The target is an antirestriction protein from Duganella, possibly one domain of it; proteins of this class help mobile DNA evade a bacterium's restriction enzymes.

Target sequence: MDHDQQVLAAPEAESGLITAQLVPCEERLSFLPQRFGPHFLLAENTIYDTMGRLCSAYTDGFWAFYLLSNGGAFMAPTDALAYHVECEGNGYEGWLEAKVAGMGVTAMALNRLSFMRGGARYADLFYRLREYISQQPQARQLFALLD
Starting binder, a 69-residue minibinder: RKLTPENKETAKEIIKENLKFVKPEHRPKFLELLAKETEELLDESDEPPEMLFIIAFYMVYVMFYPERH

The site is a greasy patch with a polar rim. On the target, Leu29, Leu32, Pro33, Phe40 and Leu41 supply most of the nonpolar surface, with Glu44 beside them. Pro38 and His39 lie in a loop at one side; Arg28, Tyr48, Asp60, Gly61 and Phe65 form a more polar region elsewhere. The starting binder covers the patch with helix 3, whose Tyr58 reaches across its center, while helix 1 adds Glu17, Asn18 and Phe21. The C-terminal loop brings Glu67, Arg68 and His69 to the polar region.

No result here comes from a bench: structures are modelled, and each verdict on binding is a computed judgement, drawn from how a structure prediction model rates the interface. Each variant is compared with the reference, the best design so far, which at first is the starting binder.

Which direction does binding move with I55V and Y61V?
Prediction: Sharply downward, so the reference stays. Both residues sit on helix 3, where Ile55 touches target Ser30 and Tyr61 lies against Leu41. The variant has no reliably modelled pose, so its contacts cannot be compared. Both substitutions remove bulk, and Y61V also removes an aromatic ring, which may weaken the packing.

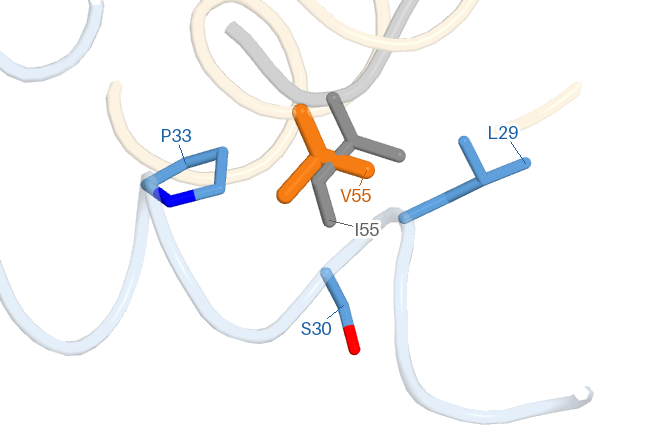
I55V beside target residues Leu29, Ser30 and Pro33, with the old side chain in gray, the new one in orange and the target in blue. Dashes in these pictures mark polar contacts in a single prediction; a bond that most other predictions lack is treated as absent in the text.

What is the net effect on binding when the reference is altered to give the E67T, R68M variant?
Prediction: A net loss, and the reference is kept. In the C-terminal loop, Glu67 sits near target Asp60, a like-charge pairing that E67T relieves. Arg68, however, forms a salt bridge with Asp60, and Met68 can only pack there. The hydrogen bond from Arg68's backbone to Arg28 also goes, as do His69's contacts with Arg28 and Phe65. Losing the positive charge probably costs more than easing the repulsion gains.

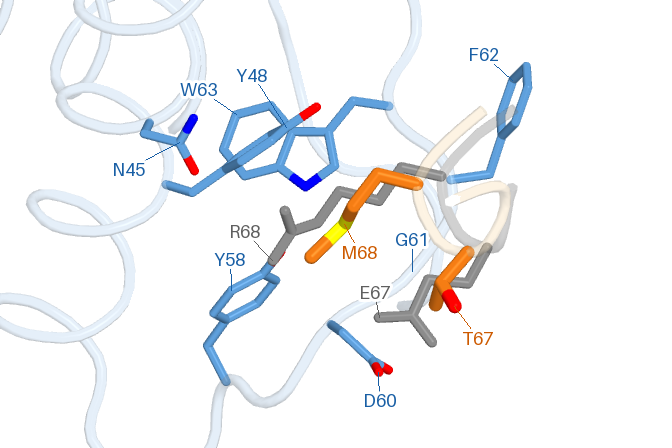
R68M and E67T near target residues Asn45, Tyr48, Tyr58, Asp60, Gly61, Phe62 and Trp63.

Could E17Q and Y58P boost the avidity of the binder for the target?
Prediction: No, they likely reduce binding by a wide margin; the reference stands. Gln17 still packs on target His39 from helix 1. On helix 3, Tyr58 spans Leu29, Leu32, Pro33, Phe40 and Leu41 and hydrogen-bonds to Glu44; Pro58 keeps only Leu29 and Phe40. The small, nonpolar proline cannot replace that reach, and proline tends to disrupt helices, a likely second cost.

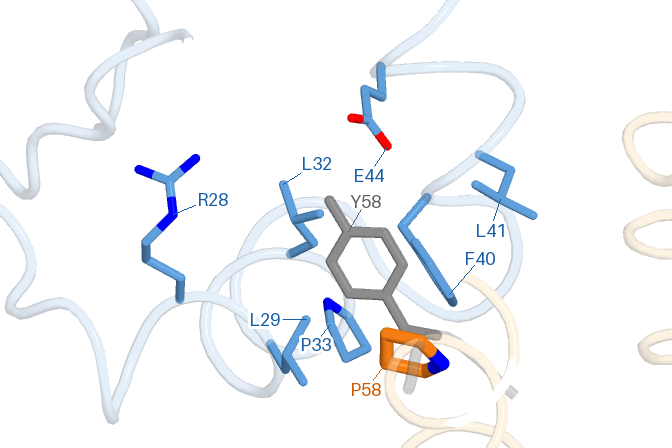
Y58P among target residues Arg28, Leu29, Leu32, Pro33, Phe40, Leu41 and Glu44.

If the M59A, H69R variant were made, would it lose grip on the target?
Prediction: No, its grip stays about the same, and the reference is not replaced. On helix 3, Ala59 makes only slight contact with target Leu29, where Met59 packs. In the loop, His69 gives up its contacts with Arg28 and Phe65, while Arg69 gains a salt bridge with Glu44 and a backbone hydrogen bond to Arg28. The new charge pairing may offset the lost packing, though the pair cannot show this separately.

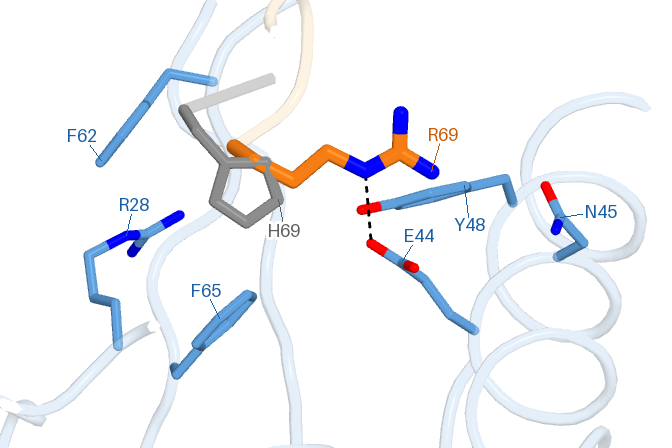
H69R near target residues Arg28, Glu44, Asn45, Tyr48, Phe62 and Phe65.

Which direction does binding move with M59L and V62M?
Prediction: Far downward, leaving the reference in place. Both helix 3 residues pack on target Leu29 before and after, and His69 even gains a hydrogen bond to Glu44. The listed contacts therefore don't explain the drop. A changed fit around Leu29 is possible, since branched leucine and long methionine fill space differently from the originals.

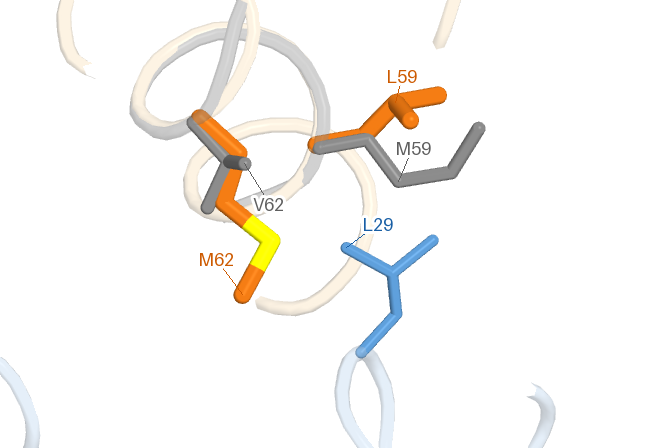
M59L and V62M beside target residue Leu29.

What is the net effect on binding when the reference is altered to give the F57L, R68E variant?
Prediction: A large net loss; the reference remains. Leu57, on helix 3, still packs on target Leu41 and adds Phe40. In the loop, Arg68's salt bridge with Asp60 disappears, and Glu68 makes only glancing contacts. Placing a negative charge near Asp60 is a likely cause, although F57L also removes an aromatic ring.

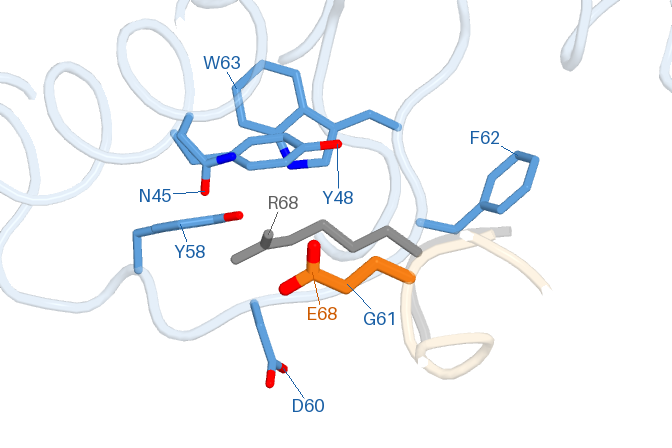
R68E near target residues Asn45, Tyr48, Tyr58, Asp60, Gly61, Phe62 and Trp63.

Could I55L and E67R boost the avidity of the binder for the target?
Prediction: No, they likely reduce binding strongly, so nothing is carried forward. E67R looks favorable by charge, and Arg67 does pack on target Asp60. On helix 3, though, Leu55 shifts its contact from Ser30 to Leu29, Met59 loses Leu29, and Tyr58 no longer packs on Glu44. The larger reach of leucine may disturb its neighbors, but the pair leaves the cause open.

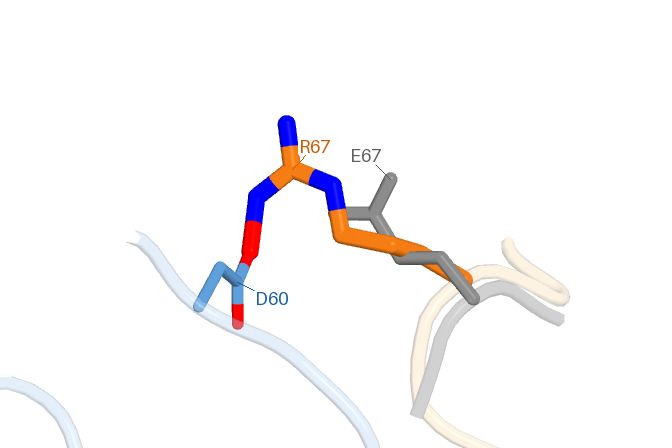
E67R beside target residue Asp60.

If the Y58G, Y61L variant were made, would it lose grip on the target?
Prediction: Yes, its grip would loosen greatly, and the reference stays. No reliable pose exists for the variant, so only the old contacts are informative: Tyr58 covers the center of the patch and bonds to target Glu44, while Tyr61 packs on Leu41. Glycine has no side chain to do Tyr58's work, which probably leaves a gap.

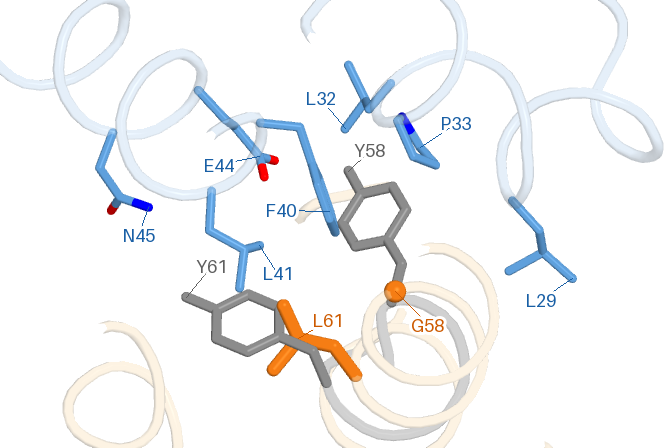
Y58G and Y61L among target residues Leu29, Leu32, Pro33, Phe40, Leu41, Glu44 and Asn45.

Which direction does binding move with N18A and I55N?
Prediction: Steeply downward; the reference holds. On helix 1, Asn18's side chain hydrogen-bonds to the backbone of target Pro38 and packs on Leu41. Ala18 cannot make that bond and only grazes Leu41. On helix 3, Asn55 has no lasting contact where Ile55 touched Ser30. Loss of the polar group at 18 is a plausible reason, shared with the change at 55.

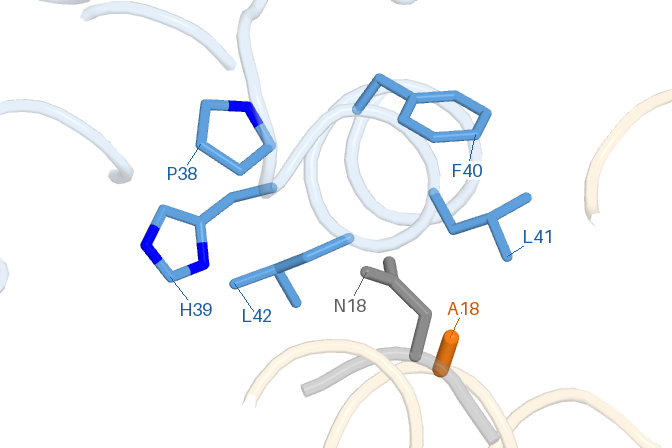
N18A near target residues Pro38, His39, Phe40, Leu41 and Leu42.

What is the net effect on binding when the reference is altered to give the N18Q, R68P variant?
Prediction: A large net loss, with the reference unchanged. The variant's pose is too uncertain to read. In the reference, Asn18 bonds to the backbone of target Pro38 and Arg68 forms the salt bridge with Asp60. Proline has no charge to offer Asp60, while glutamine keeps an amide but is longer, so it may not fit the same spot.

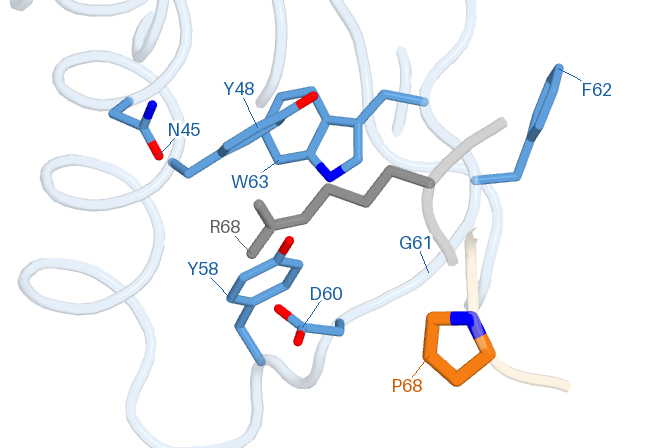
R68P laid onto the earlier design's pose, near target residues Asn45, Tyr48, Tyr58, Asp60, Gly61, Phe62 and Trp63.

Could E17P and F21I boost the avidity of the binder for the target?
Prediction: No, binding likely stays level, and the reference is retained. Both changes are on helix 1. Pro17 still packs on target His39; Ile21 keeps Leu41 but drops Leu42 and Asn45, being smaller than phenylalanine. Asn18 gains packing on Phe40 and a side-chain hydrogen bond to the backbone of Leu41, which may compensate.

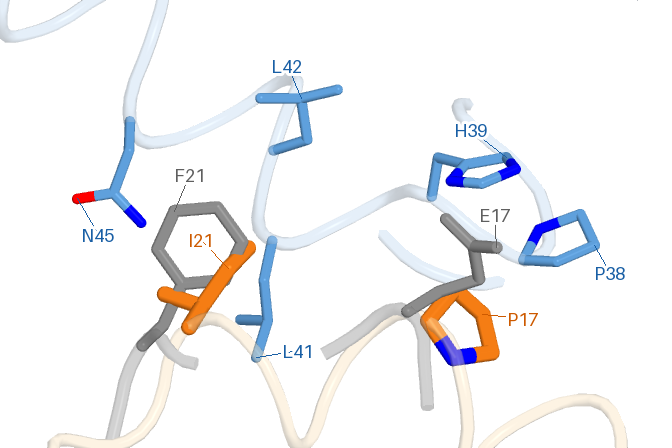
F21I and E17P near target residues Pro38, His39, Leu41, Leu42 and Asn45.

If the I54V, M59Y variant were made, would it lose grip on the target?
Prediction: Yes, its grip would loosen, and the reference stays. On helix 3, Val54 still packs on target Pro33 and Phe40, and Tyr59 still packs on Leu29. The contact partners don't explain the loss; valine's smaller size and tyrosine's bulk may each worsen the fit.

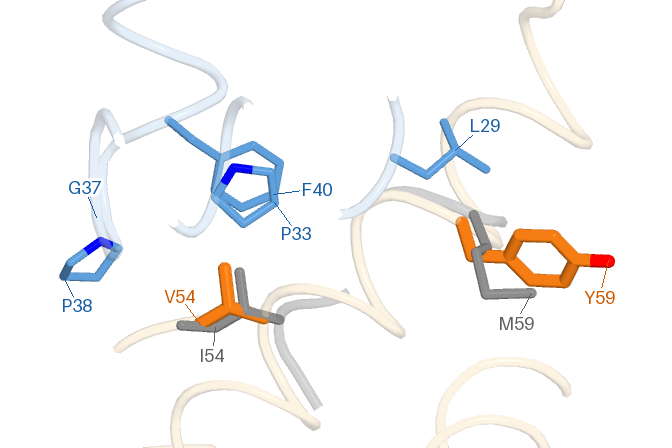
I54V and M59Y near target residues Leu29, Pro33, Gly37, Pro38 and Phe40.

Which direction does binding move with Y58F and V62Y?
Prediction: Far downward, so the reference is kept. The variant lacks a dependable pose. Phenylalanine retains the ring of Tyr58 but not the hydroxyl, so it cannot repeat the side-chain hydrogen bond to target Glu44. V62Y puts a much bulkier group near Leu29. Either could contribute.

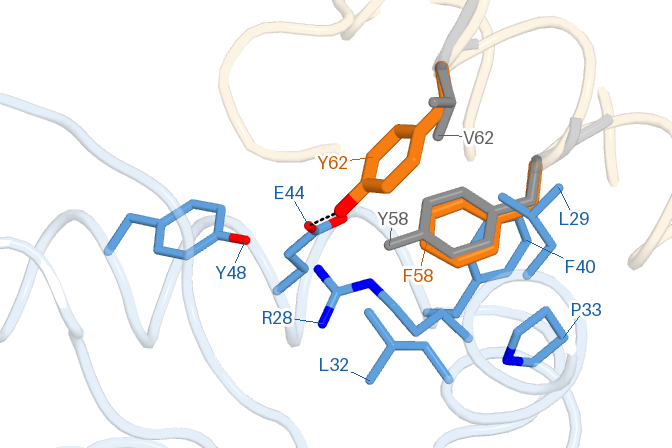
Y58F and V62Y among target residues Arg28, Leu29, Leu32, Pro33, Phe40, Glu44 and Tyr48.

What is the net effect on binding when the reference is altered to give the N18K, H69Q variant?
Prediction: A large net loss; the reference remains. Again the pose is unreliable. Lys18 would replace a compact amide with a long, charged chain near target Pro38 and Leu41, while Gln69 lacks the aromatic ring that His69 packs on Phe65. Those differences are plausible reasons, but the pair does not separate them.

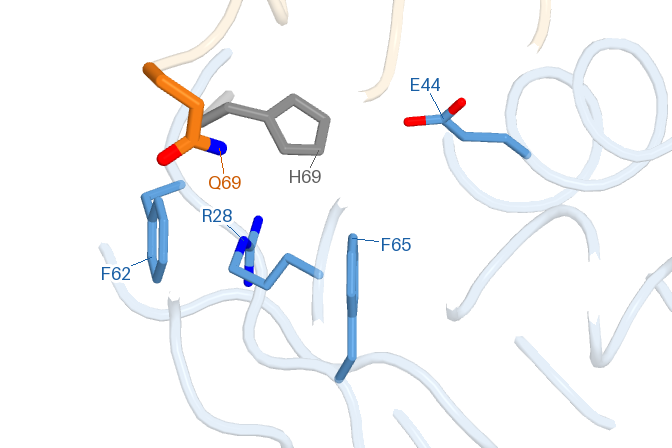
H69Q near target residues Arg28, Glu44, Phe62 and Phe65.

Could M51Q and I55K boost the avidity of the binder for the target?
Prediction: Yes, they likely boost binding, and this variant becomes the new reference. On helix 3, Met51 gives up its packing on target Pro33 and Gln34, and Gln51 settles on no lasting contact. Lys55 only brushes Leu29 and Ser30. Elsewhere, Arg68 packs on Trp63 and His69 bonds to Glu44, but Phe57 loses Leu41 and Val62 loses Leu29. The contacts explain the gain poorly; polar side chains may simply suit this more exposed edge.

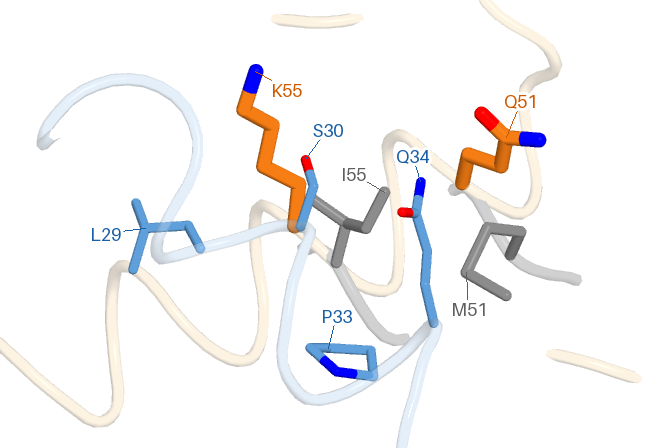
I55K and M51Q near target residues Leu29, Ser30, Pro33 and Gln34.

If the I54M, K55T variant were made, would it lose grip on the target?
Prediction: No, its grip would tighten, and this variant becomes the reference, keeping Gln51. On helix 3, Met54 holds target Pro33 and Phe40 and adds Gly37, while Thr55 packs on Ser30. Gln51 now packs on Gln34, and Phe57 covers Phe40 and Leu41. Arg68's contacts with Trp63 and His69's bond to Glu44 are lost. Methionine's longer side chain probably helps it reach Gly37, though credit for the gain belongs to the pair.

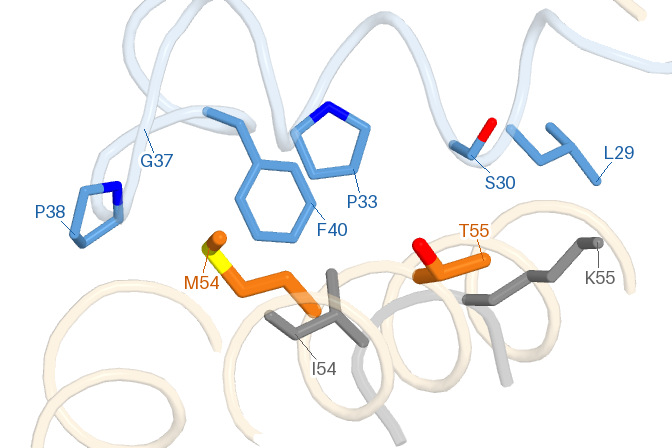
I54M and K55T near target residues Leu29, Ser30, Pro33, Gly37, Pro38 and Phe40.

Which direction does binding move with M54I and Y58N?
Prediction: Sharply downward; the reference stays. Ile54 loses target Gly37. Asn58 hydrogen-bonds to the backbone of Leu29 and packs on Pro33 and Phe40, but it drops Leu32, Leu41 and the bond to Glu44. Asparagine is smaller and has no ring, so it probably cannot cover the patch as tyrosine does.

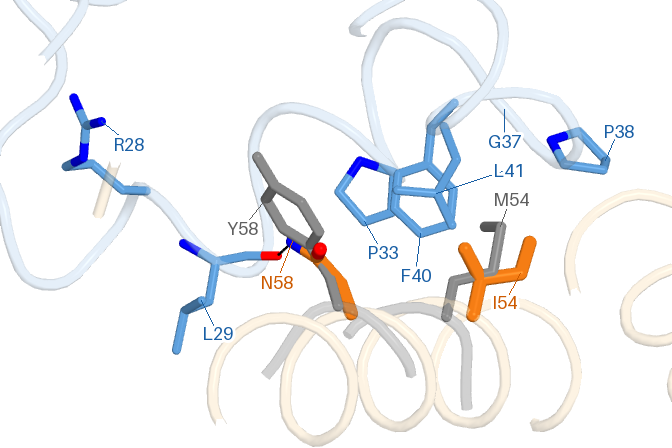
Y58N and M54I among target residues Arg28, Leu29, Pro33, Gly37, Pro38, Phe40 and Leu41.

What is the net effect on binding when the reference is altered to give the F21P, F57Q variant?
Prediction: A large net loss, with the reference unchanged. On helix 1, Pro21 keeps target Leu41 but loses Leu42 and Asn45. On helix 3, Gln57 barely reaches Phe40 and loses Leu41. New hydrogen bonds from Tyr61 to Asn45 and His69 to Glu44 do not rescue it. Replacing two aromatic groups with a small ring and a polar chain likely weakens nonpolar packing.

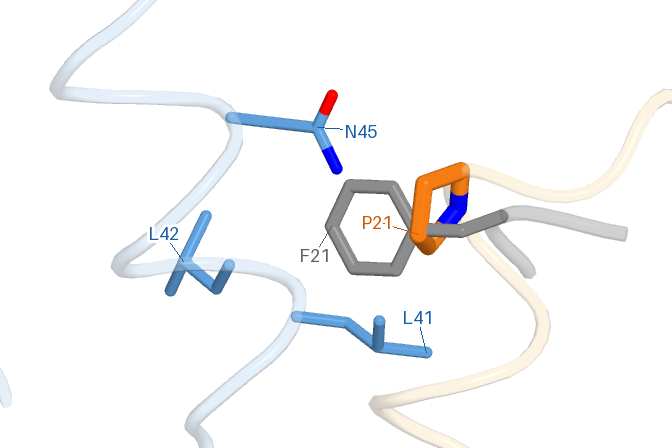
F21P near target residues Leu41, Leu42 and Asn45.

The best design overall is therefore the M51Q, I54M, I55T version of the starting binder, with predicted binding far better than at the start.

Final binder: RKLTPENKETAKEIIKENLKFVKPEHRPKFLELLAKETEELLDESDEPPEQLFMTAFYMVYVMFYPERH

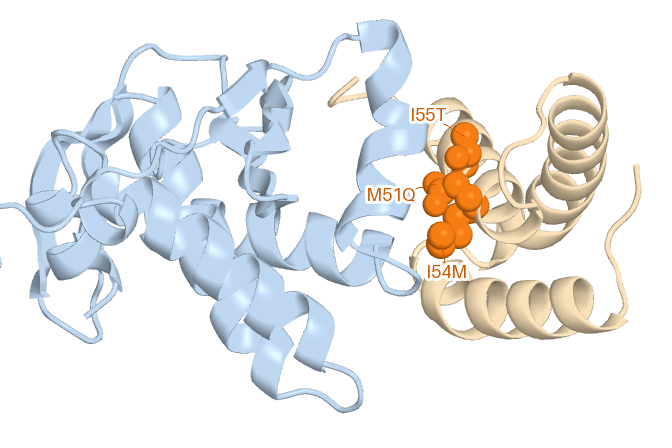
The whole final complex, with the target in pale blue, the binder in pale orange and the side chains that differ from the start as orange spheres.

What does this target want from a binder? The predictions favor a broad aromatic side chain with a hydroxyl at position 58, able to cover Leu29, Pro33, Phe40 and Leu41 while bonding to Glu44. Pro, Gly, Phe and Asn there all appear in strongly weakened variants, though always with a partner substitution. Around it, the predictions favor keeping Phe57, Tyr61 and Val62, and a long, flexible methionine at 54. Met59 is less clear: alanine appears in a level pair, leucine and tyrosine in weaker ones.

On helix 1, a compact amide at 18 suits the backbone near Pro38; Ala, Gln and Lys all occur in losing pairs. Phe21 tolerates isoleucine in one pair, whereas proline appears in a poor one. At the edge of helix 3, Gln51 and Thr55 belong to the best design, but position 55 has no simple rule, since Val, Leu and Asn all sit in weakened pairs.

Near Asp60, the predictions favor a positive charge at 68 and advise against neutral or negative replacements. Glu67 remains an awkward like-charge neighbor, yet neither pair that changes it helps. At 69, His or Arg looks safer than Gln. Because every variant changes two residues at once, these preferences are best tested next as single substitutions.